Substitutions in a minibinder against glycine cleavage system H protein

The target is glycine cleavage system H protein from leotiomyceta: MASIARCLRIARPSVVSAFAQSSVRIARPFSVTANNELRKYTREHEWIELSDDKKTGYVGISSYAAKALGDVVFVELPEEGKEVHAGDALGAVESVKSAADINAPVSCKVIASNLTLEESPSTINKVPEDHSASGGWVAKVQVTDQGIADLEKLMDEEAYKEFTAAEDH

The starting binder is a helical design of 69 residues: SFEAGVETLRRLKRRFYARLAAIKARYGGDERWARPKEARHEYVALIREVIDENGGEAFLERLRERNFF

Computed backbone of the complex, before any changes:
């Protein structure tokens, strides 16, 4: 099963680089809000939102990915206790259009899965980045020591917005 | 008809989750990469088939309006 990023990249136009360079040159260290420090994104369109102690977090797919997938009809949830490295398949999402793996953003151990997605998988389409009890998060995880190092490779929200804007071109 | 398609989807969903529960009850360890994956692919393929047979995008739009999934 291909990653979400590969499914989304199939029809990319080739002229994107000119716009991306303009966006990259706006060096705004403007991450003054606390939520940028706790929310990180992968290039494969997963997110992790850390708890205040940074030892646990919630994992899901981005709004960008959920929109591109279309109507989600099934989510494969990870089993509790599963241990994975960054980039390993944590779960999967199936839509009427396509299917993709949900890759672990960081090395982690699964504490819980969002079982409401078994009954209502379209919650991912509606509130993909919401980690509340009724949100579209996929798994709650314990971040390992290696996972702490893995966080440094991830994008904050502003970098992710620039990344997806460049991909659309 | 729309209602007939919805009933077919409900039956498929019930059958699929019963199959998942049976797999989990019967198999430990290694089964999670083989047997649940096959059941899942069959389920999604059948969903697509029902959608196509009942009007395609128009049917899917009505399902969205009802929050069926």
């Amino acid at each position: 099963m291909a990653s979400i990023a590969r499914c989304l990249r199939i029809a990319r136009p080739s002229v994107v680089s000119a716009f991306a360079q303009s966006s990259v040159r706006i060096a705004r260290p403007f991450s003054v809000t606390a939520n940028n420090e706790l929310r990180k994104y992968t290039r494969e369109h997963e997110w992790i939102e850390l708890s205040d102690d940074k030892k646990t977090g919630y994992v899901g797919i981005s709004s960008y990915a959920a929109k591109a997938l279309g109507d989600v009809v099934f989510v494969e949830l990870p089993e509790e206790g599963k241990e994975v490295h960054a980039g390993d398949a944590l779960g999967a999402v199936e839509s009427v259009k396509s299917a993709a793996d949900i890759n672990a953003p960081v090395s982690c151990k699964v504490i819980a899965s969002n079982l409401t997605l078994e009954e209502s998988p379209s919650t991912i389409n509606k509130v993909p980045e919401d980690h509340s009890a009724s949100g579209g998060w996929v798994a709650k995880v314990q971040v390992t020591d290696q996972g702490i190092a893995d966080l440094e490779k991830l994008m904050d929200e502003e970098a992710y917005k620039e990344f997806t804007a460049a991909e659309d071109h | 008809s729309f209602e007939a398609g919805v009933e077919t989807l409900r039956r498929l969903k019930r059958r699929f989750y019963a199959r998942l529960a049976a797999i989990k009850a019967r198999y430990g360890g290694d089964e999670r990469w083989a047997r649940p994956k096959e059941a899942r692919h069959e389920y999604v393929a059948l969903i697509r088939e029902v959608i196509d047979e009942n009007g395609g995008e128009a049917f899917l739009e009505r399902l969205r309006e009802r929050n069926f999934f």

The site combines exposed nonpolar side chains on the target (Val73, Phe74 and Val96) with many acidic ones (Asp71, Glu76, Glu79, Glu94, Glu118 and Glu119). The binder's first helix lies against Phe74 and the backbone around Glu118. Its second runs past Glu79, Glu76, Glu94 and Val96, its third meets Asp71, and its tail reaches Ser122 and Lys126.

All structures here are computed, as is every verdict on whether binding rises, falls or holds, and nothing is measured. Each variant is built on the incumbent, meaning the best design so far, and compared with it. Substitutions are always in the binder.

1. Changing phenylalanine 16 to leucine improves predicted binding. Both side chains pack against target Phe74 from the first helix, so this contact does not require an aromatic partner. Elsewhere, binder Lys13 gains a hydrogen bond to the target's Glu118 backbone, and binder Arg40 settles against Glu76. The smaller leucine may let the helices seat better. This variant becomes the incumbent.

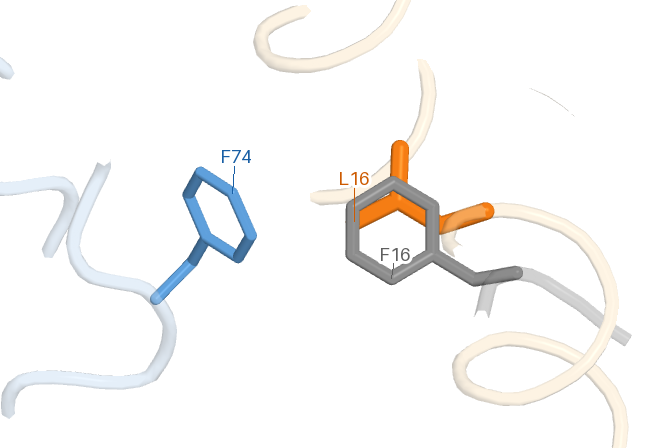
Phenylalanine 16 to leucine beside target Phe74, with the old side chain gray, the new one orange and target residues blue. Only one of the repeated predictions is pictured each time, with dashes for its possible hydrogen bonds; only those that persist from model to model count as bonds in the text.

2. Tyrosine 17 to arginine is inferior by the score. The tyrosine rests on both Phe74 and Glu118 of the target. Arginine stays against Glu118, hydrogen bonds to its backbone and forms a salt bridge with Glu119, but it leaves Phe74. The added polar contacts apparently do not repay the lost ring packing, and Tyr17 stays.

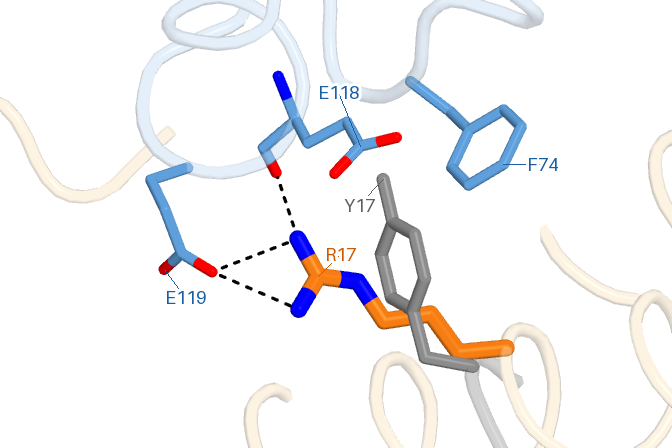
Tyrosine 17 to arginine, with target Phe74, Glu118 and Glu119.

3. With arginine 40 to lysine and tyrosine 43 to phenylalanine together, predicted binding is greatly reduced, and the model cannot place the binder reliably. In the incumbent, both second-helix residues touch target Phe74, while Arg40 also packs and pairs with Glu76 and Glu94. Lysine keeps the charge but lacks the broad guanidinium group suited to spanning two acids. That is a plausible cause, although the missing tyrosine hydroxyl could contribute.

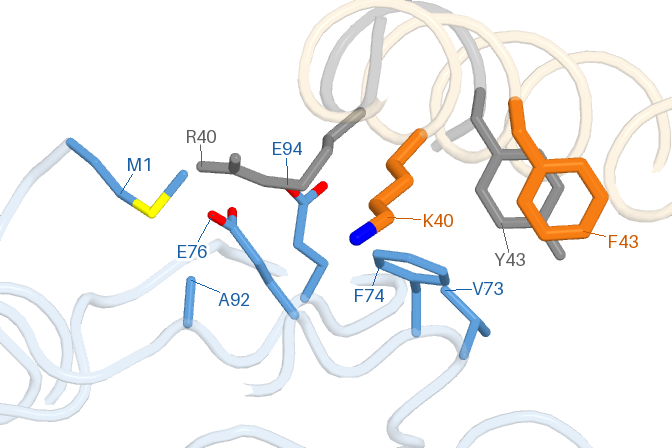
Arginine 40 to lysine and tyrosine 43 to phenylalanine, with target Met1, Val73, Phe74, Glu76, Ala92 and Glu94.

4. Pairing tyrosine 17 to glutamate with arginine 40 to lysine gives a far inferior score, again without a dependable bound structure. Suspicion of Lys40 grows, since it appears in both pairs. However, Glu17 also removes a ring from target Phe74 and puts negative charge near Glu118, so either substitution could be responsible.

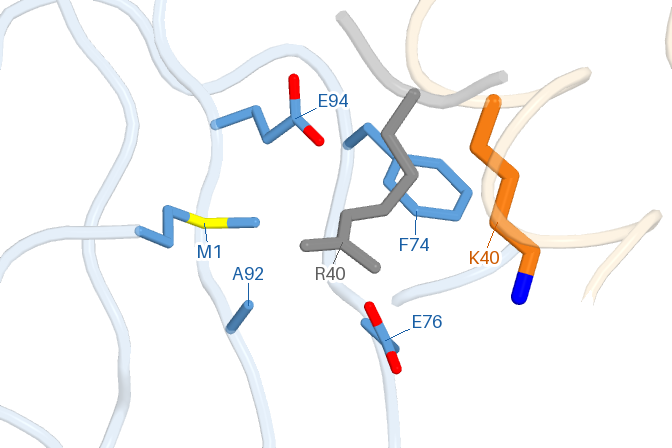
Arginine 40 to lysine, with target Met1, Phe74, Glu76, Ala92 and Glu94.

5. Tyrosine 17 to isoleucine reduces predicted binding. Isoleucine keeps neither of the tyrosine's contacts, with target Phe74 or Glu118, and a new hydrogen bond from binder Arg48 to the target's Lys97 backbone does not compensate. Taken with the arginine result, this suggests that position 17 needs the reach and flat face of a ring.

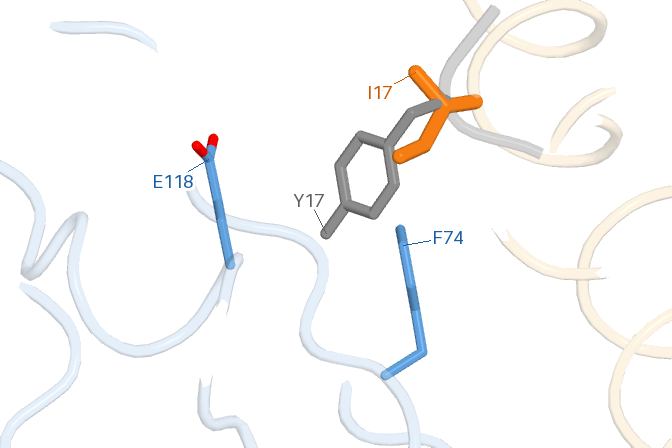
Tyrosine 17 to isoleucine, with target Phe74 and Glu118.

6. The variant carrying lysine 13 to asparagine and glycine 29 to proline is much inferior by the score, and its placement is uncertain. Lys13 donates hydrogen bonds to the target backbone at Glu118 and Glu119, which the shorter asparagine may not reach. Gly29 sits in a loop with no lasting target contact, but proline could distort that turn. The two effects cannot be separated.

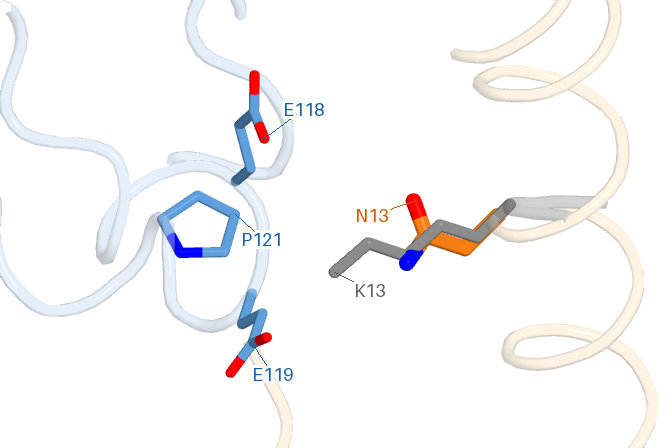
Lysine 13 to asparagine, with target Glu118, Glu119 and Pro121.

7. Predicted binding drops sharply with asparagine 67 to phenylalanine, and no trustworthy complex emerges. The asparagine, in the binder's tail, hydrogen bonds to target Lys126. Phenylalanine cannot accept that bond and would bring a bulky nonpolar ring up to a charged group, which may explain the drop.

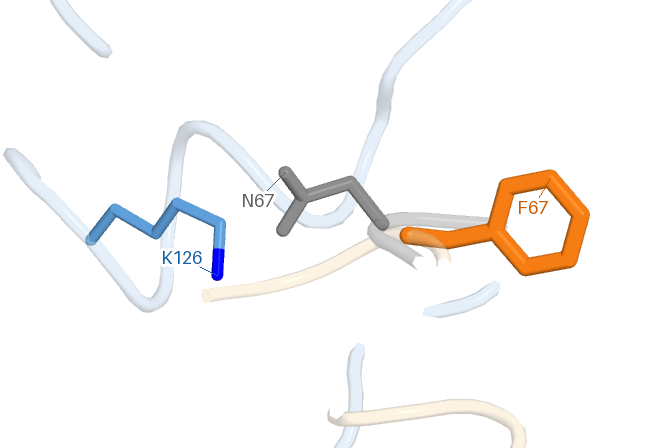
Asparagine 67 to phenylalanine, laid onto the earlier design's pose, with target Lys126.

8. Trimming leucine 60 to alanine leaves the design far inferior by the score. Leucine packs against target Asp71 from the third helix, whereas alanine only grazes it. The effect is large for such a modest contact, so the leucine may also help hold the binder's helices in position.

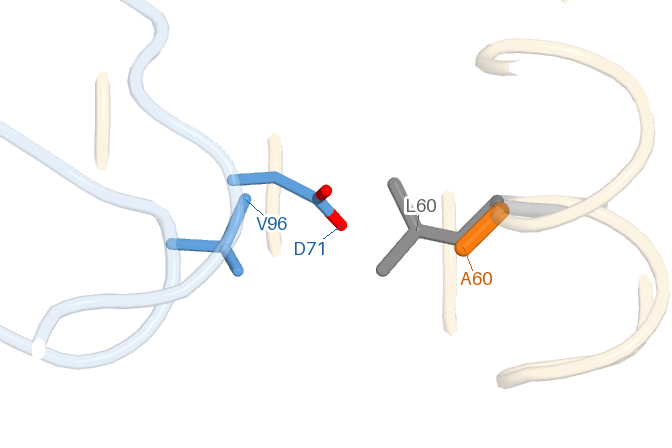
Leucine 60 to alanine, with target Asp71 and Val96.

9. Proline 36 to arginine improves predicted binding by a large margin. The proline, in the second helix, has no stable contact with the target, while arginine lies against Glu76 and forms a salt bridge with it. Binder Trp33 also comes to rest on target Ala89, Gly91 and Ala92, although binder Phe69 loses a backbone-to-backbone hydrogen bond with Ser122. The gain probably reflects the charge pairing, perhaps helped by removing a proline from a helix. This is the new incumbent.

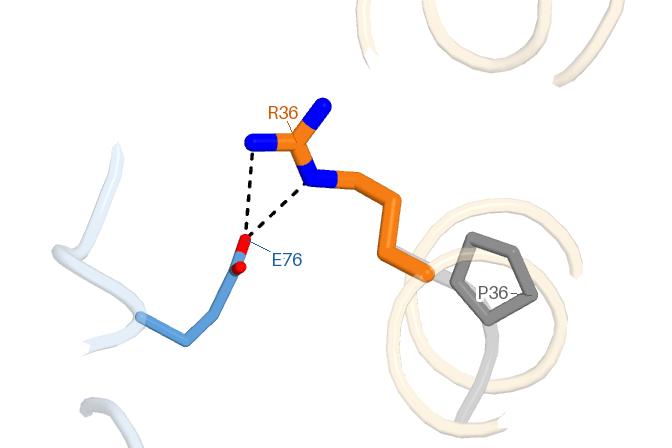
Proline 36 to arginine, with target Glu76.

10. After tyrosine 43 to methionine, predicted binding is essentially unchanged. Methionine gives up the tyrosine's packing on target Phe74, while binder Val44 picks up Val73 and binder Leu60 picks up Val96. The ring at 43 thus appears dispensable, which points further toward Lys40 in variant 3 without proving the case. The incumbent stands.

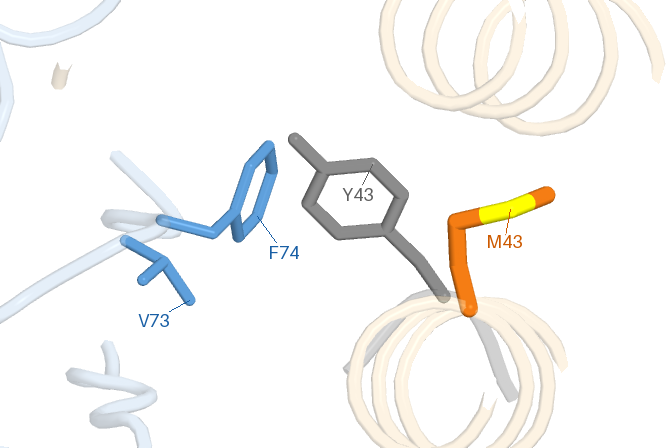
Tyrosine 43 to methionine, with target Val73 and Phe74.

11. Isoleucine 47 to leucine is far inferior by the score, leaving the binding mode unresolved. Ile47 touches target Val73 in the starting design but has no persistent target contact in this incumbent, so contacts do not explain the result. Its branching may matter for packing within the binder.

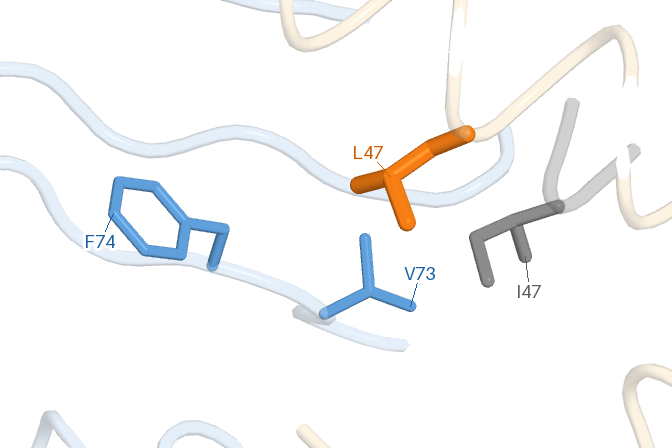
Isoleucine 47 to leucine, laid onto the earlier design's pose, with target Val73 and Phe74.

12. Substituting asparagine 67 to proline greatly reduces predicted binding, and the model finds no convincing arrangement. Like phenylalanine, proline has no side-chain group to bond with target Lys126, and it also restricts the tail's backbone. The lost polar group is a likely common cause.

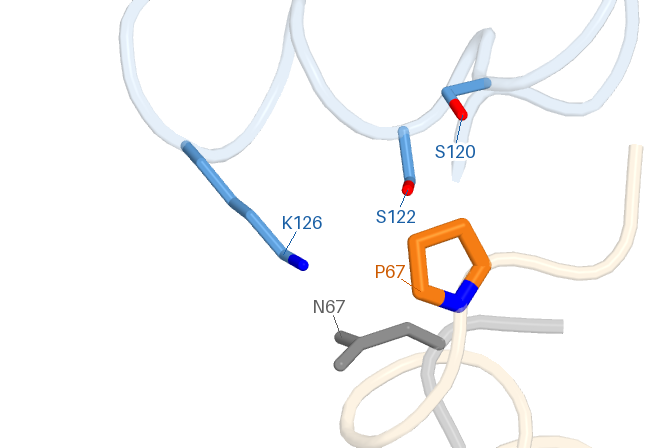
Asparagine 67 to proline, with target Ser120, Ser122 and Lys126.

13. Together, glutamate 7 to alanine and phenylalanine 69 to tryptophan are superior by the score. Position 7, in the first helix, engages the target in neither form. Tryptophan keeps the terminal residue's packing on target Val73 and its hydrogen bonding to Ser122, and restores the backbone-to-backbone bond there. Binder Arg48 and Ile51 gain packing on target Val96, while binder Trp33 leaves Ala92. The larger ring may seat the tail better, but removing an acid could also help against this acidic site. Both substitutions are carried forward.

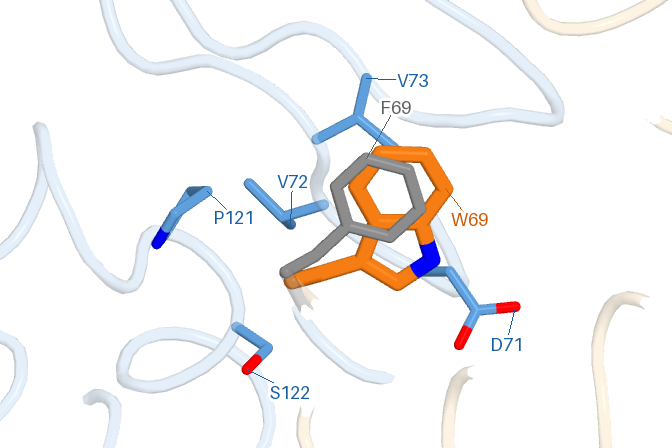
Phenylalanine 69 to tryptophan, with target Asp71, Val72, Val73, Pro121 and Ser122.

14. Lysine 13 to histidine lowers predicted binding. The lysine's hydrogen bond to the target's Glu118 backbone gives way to a marginal touch. Histidine, like asparagine, is shorter and usually uncharged, so a long, positive donor seems the better fit. Lys13 is retained.

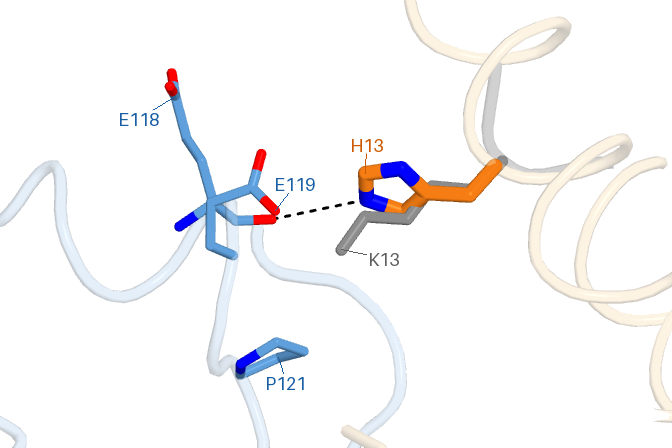
Lysine 13 to histidine, with target Glu118, Glu119 and Pro121.

15. Combining histidine 41 to arginine with arginine 48 to leucine leaves the score about level. Position 41 trades packing on target Met1 for a faint contact with Glu94. Leu48 still packs on target Val96 but cannot make the arginine's hydrogen bonds to the Val96 and Lys97 backbone. Binder Ile51 also slips off Val96, and binder Leu60 off Asp71. These contacts look expendable, unless the two substitutions offset each other. Neither is adopted.

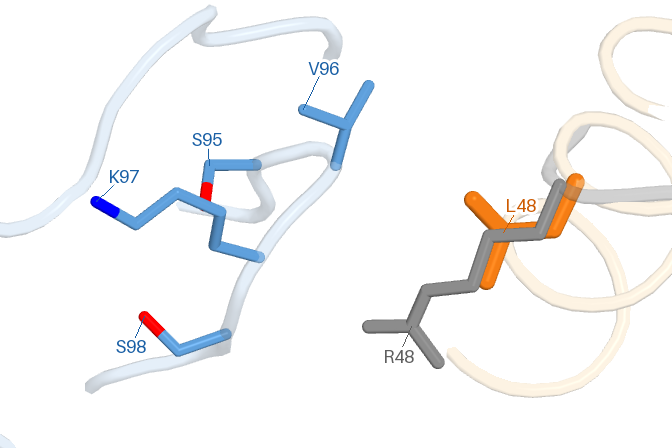
Arginine 48 to leucine, with target Ser95, Val96, Lys97 and Ser98.

16. With lysine 37 to aspartate and leucine 60 to lysine, predicted binding falls steeply. Lys37 rests on target Met1, whereas aspartate puts a negative charge close to Glu94. Lys60 only brushes target Asp71 and Val96, where leucine packs on both. Binder Arg48 loses its packing on Val96 too, though binder Trp69 gains some on Ser122. Charge repulsion and lost nonpolar packing are both credible causes, and the latter echoes the alanine result at 60.

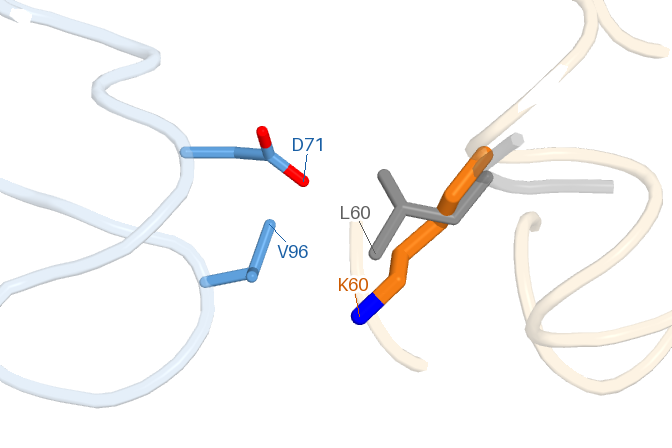
Leucine 60 to lysine, with target Asp71 and Val96.

17. Lysine 24 to arginine plus asparagine 67 to serine leaves predicted binding much as it was. Arg24 preserves the first helix's salt bridge with target Glu79, and Ser67 preserves the hydrogen bond to Lys126. Serine's contrast with phenylalanine and proline suggests that a small polar side chain is what 67 needs. The incumbent is kept.

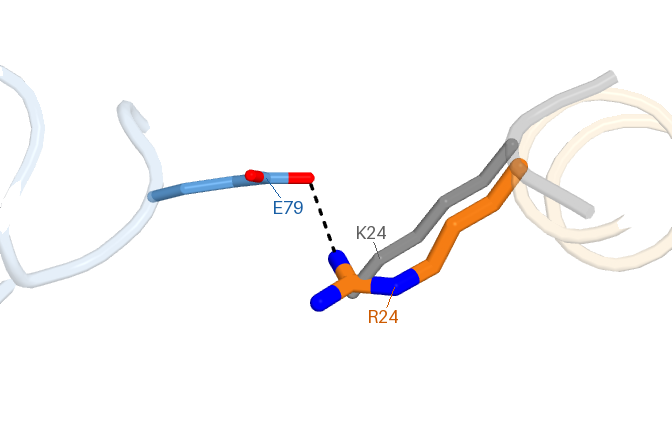
Lysine 24 to arginine, with target Glu79.

18. Leucine 16 to glutamate is heavily inferior by the score. The packing on target Phe74 disappears, and new contacts elsewhere (binder Lys13 with the Glu119 backbone, Arg36 with Glu76, Arg40 with Ala92) do not rescue it. Phenylalanine and leucine both cover the target's ring, so the likely problem is putting a charge against a nonpolar surface.

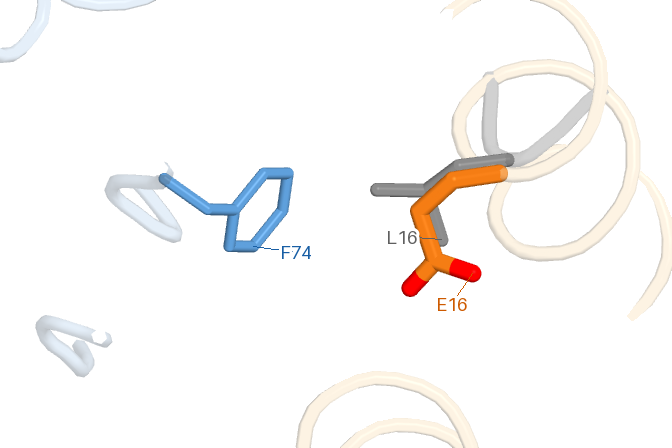
Leucine 16 to glutamate, with target Phe74.

19. Enlarging valine 44 to isoleucine reduces predicted binding. Either residue packs on target Glu94, but with isoleucine, binder Arg48 loses its packing on Val96 and binder Leu60 loses Asp71. The extra carbon may prop the second helix slightly away from the target. Val44 stays.

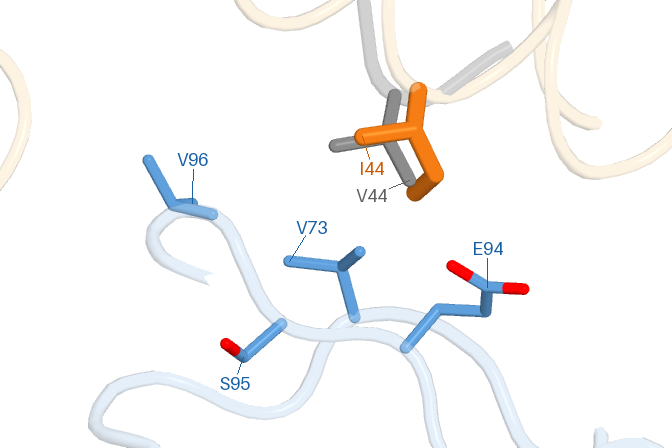
Valine 44 to isoleucine, with target Val73, Glu94, Ser95 and Val96.

The best design overall is variant 13, which is far superior to the start by the score and has a confidently modelled interface. It carries glutamate 7 to alanine, phenylalanine 16 to leucine, proline 36 to arginine and phenylalanine 69 to tryptophan.

Its sequence is: SFEAGVATLRRLKRRLYARLAAIKARYGGDERWARRKEARHEYVALIREVIDENGGEAFLERLRERNFW

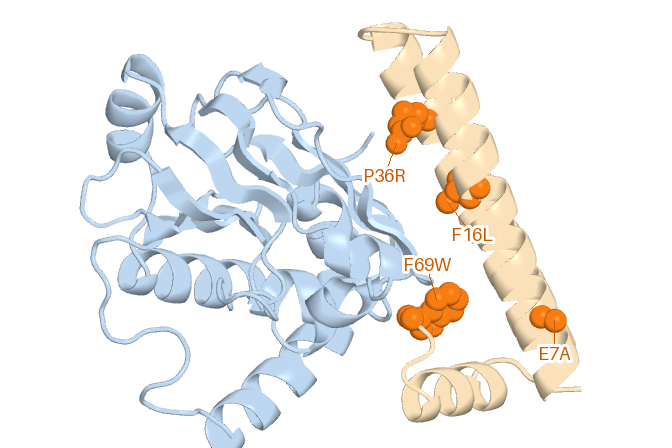
The whole final complex, with the target pale blue, the binder pale orange and side chains that differ from the start as orange spheres.

For this target, the predictions favor nonpolar cover over Phe74, with positive side chains facing the nearby acids. Binder Leu16, Tyr17 and Leu20 supply that cover, with leucine preferred at 16 and the ring at 17, while Tyr43 is replaceable. Arg36 pairs with target Glu76 and brings the largest predicted gain. Arg40 spans Glu76 and Glu94 and looks worth keeping, although it is never changed alone. Either lysine or arginine at 24 meets target Glu79, and lysine at 13 reaches the Glu118 backbone.

Around target Asp71, Val73, Glu94 and Val96, shape appears to matter closely, with the models preferring binder Val44, Ile47 and Leu60. The tail is best served by asparagine or serine at 67 for target Lys126, and by a large aromatic at 69 for Val73, with tryptophan favored in combination with Ala7. The predictions argue against an acid at 16, shorter side chains at 13, extra bulk at 44, leucine at 47, trimming Leu60, and nonpolar residues at 67. On the weaker evidence of paired substitutions, they also discourage lysine at 40 or 60 and negative charge at 17 or 37.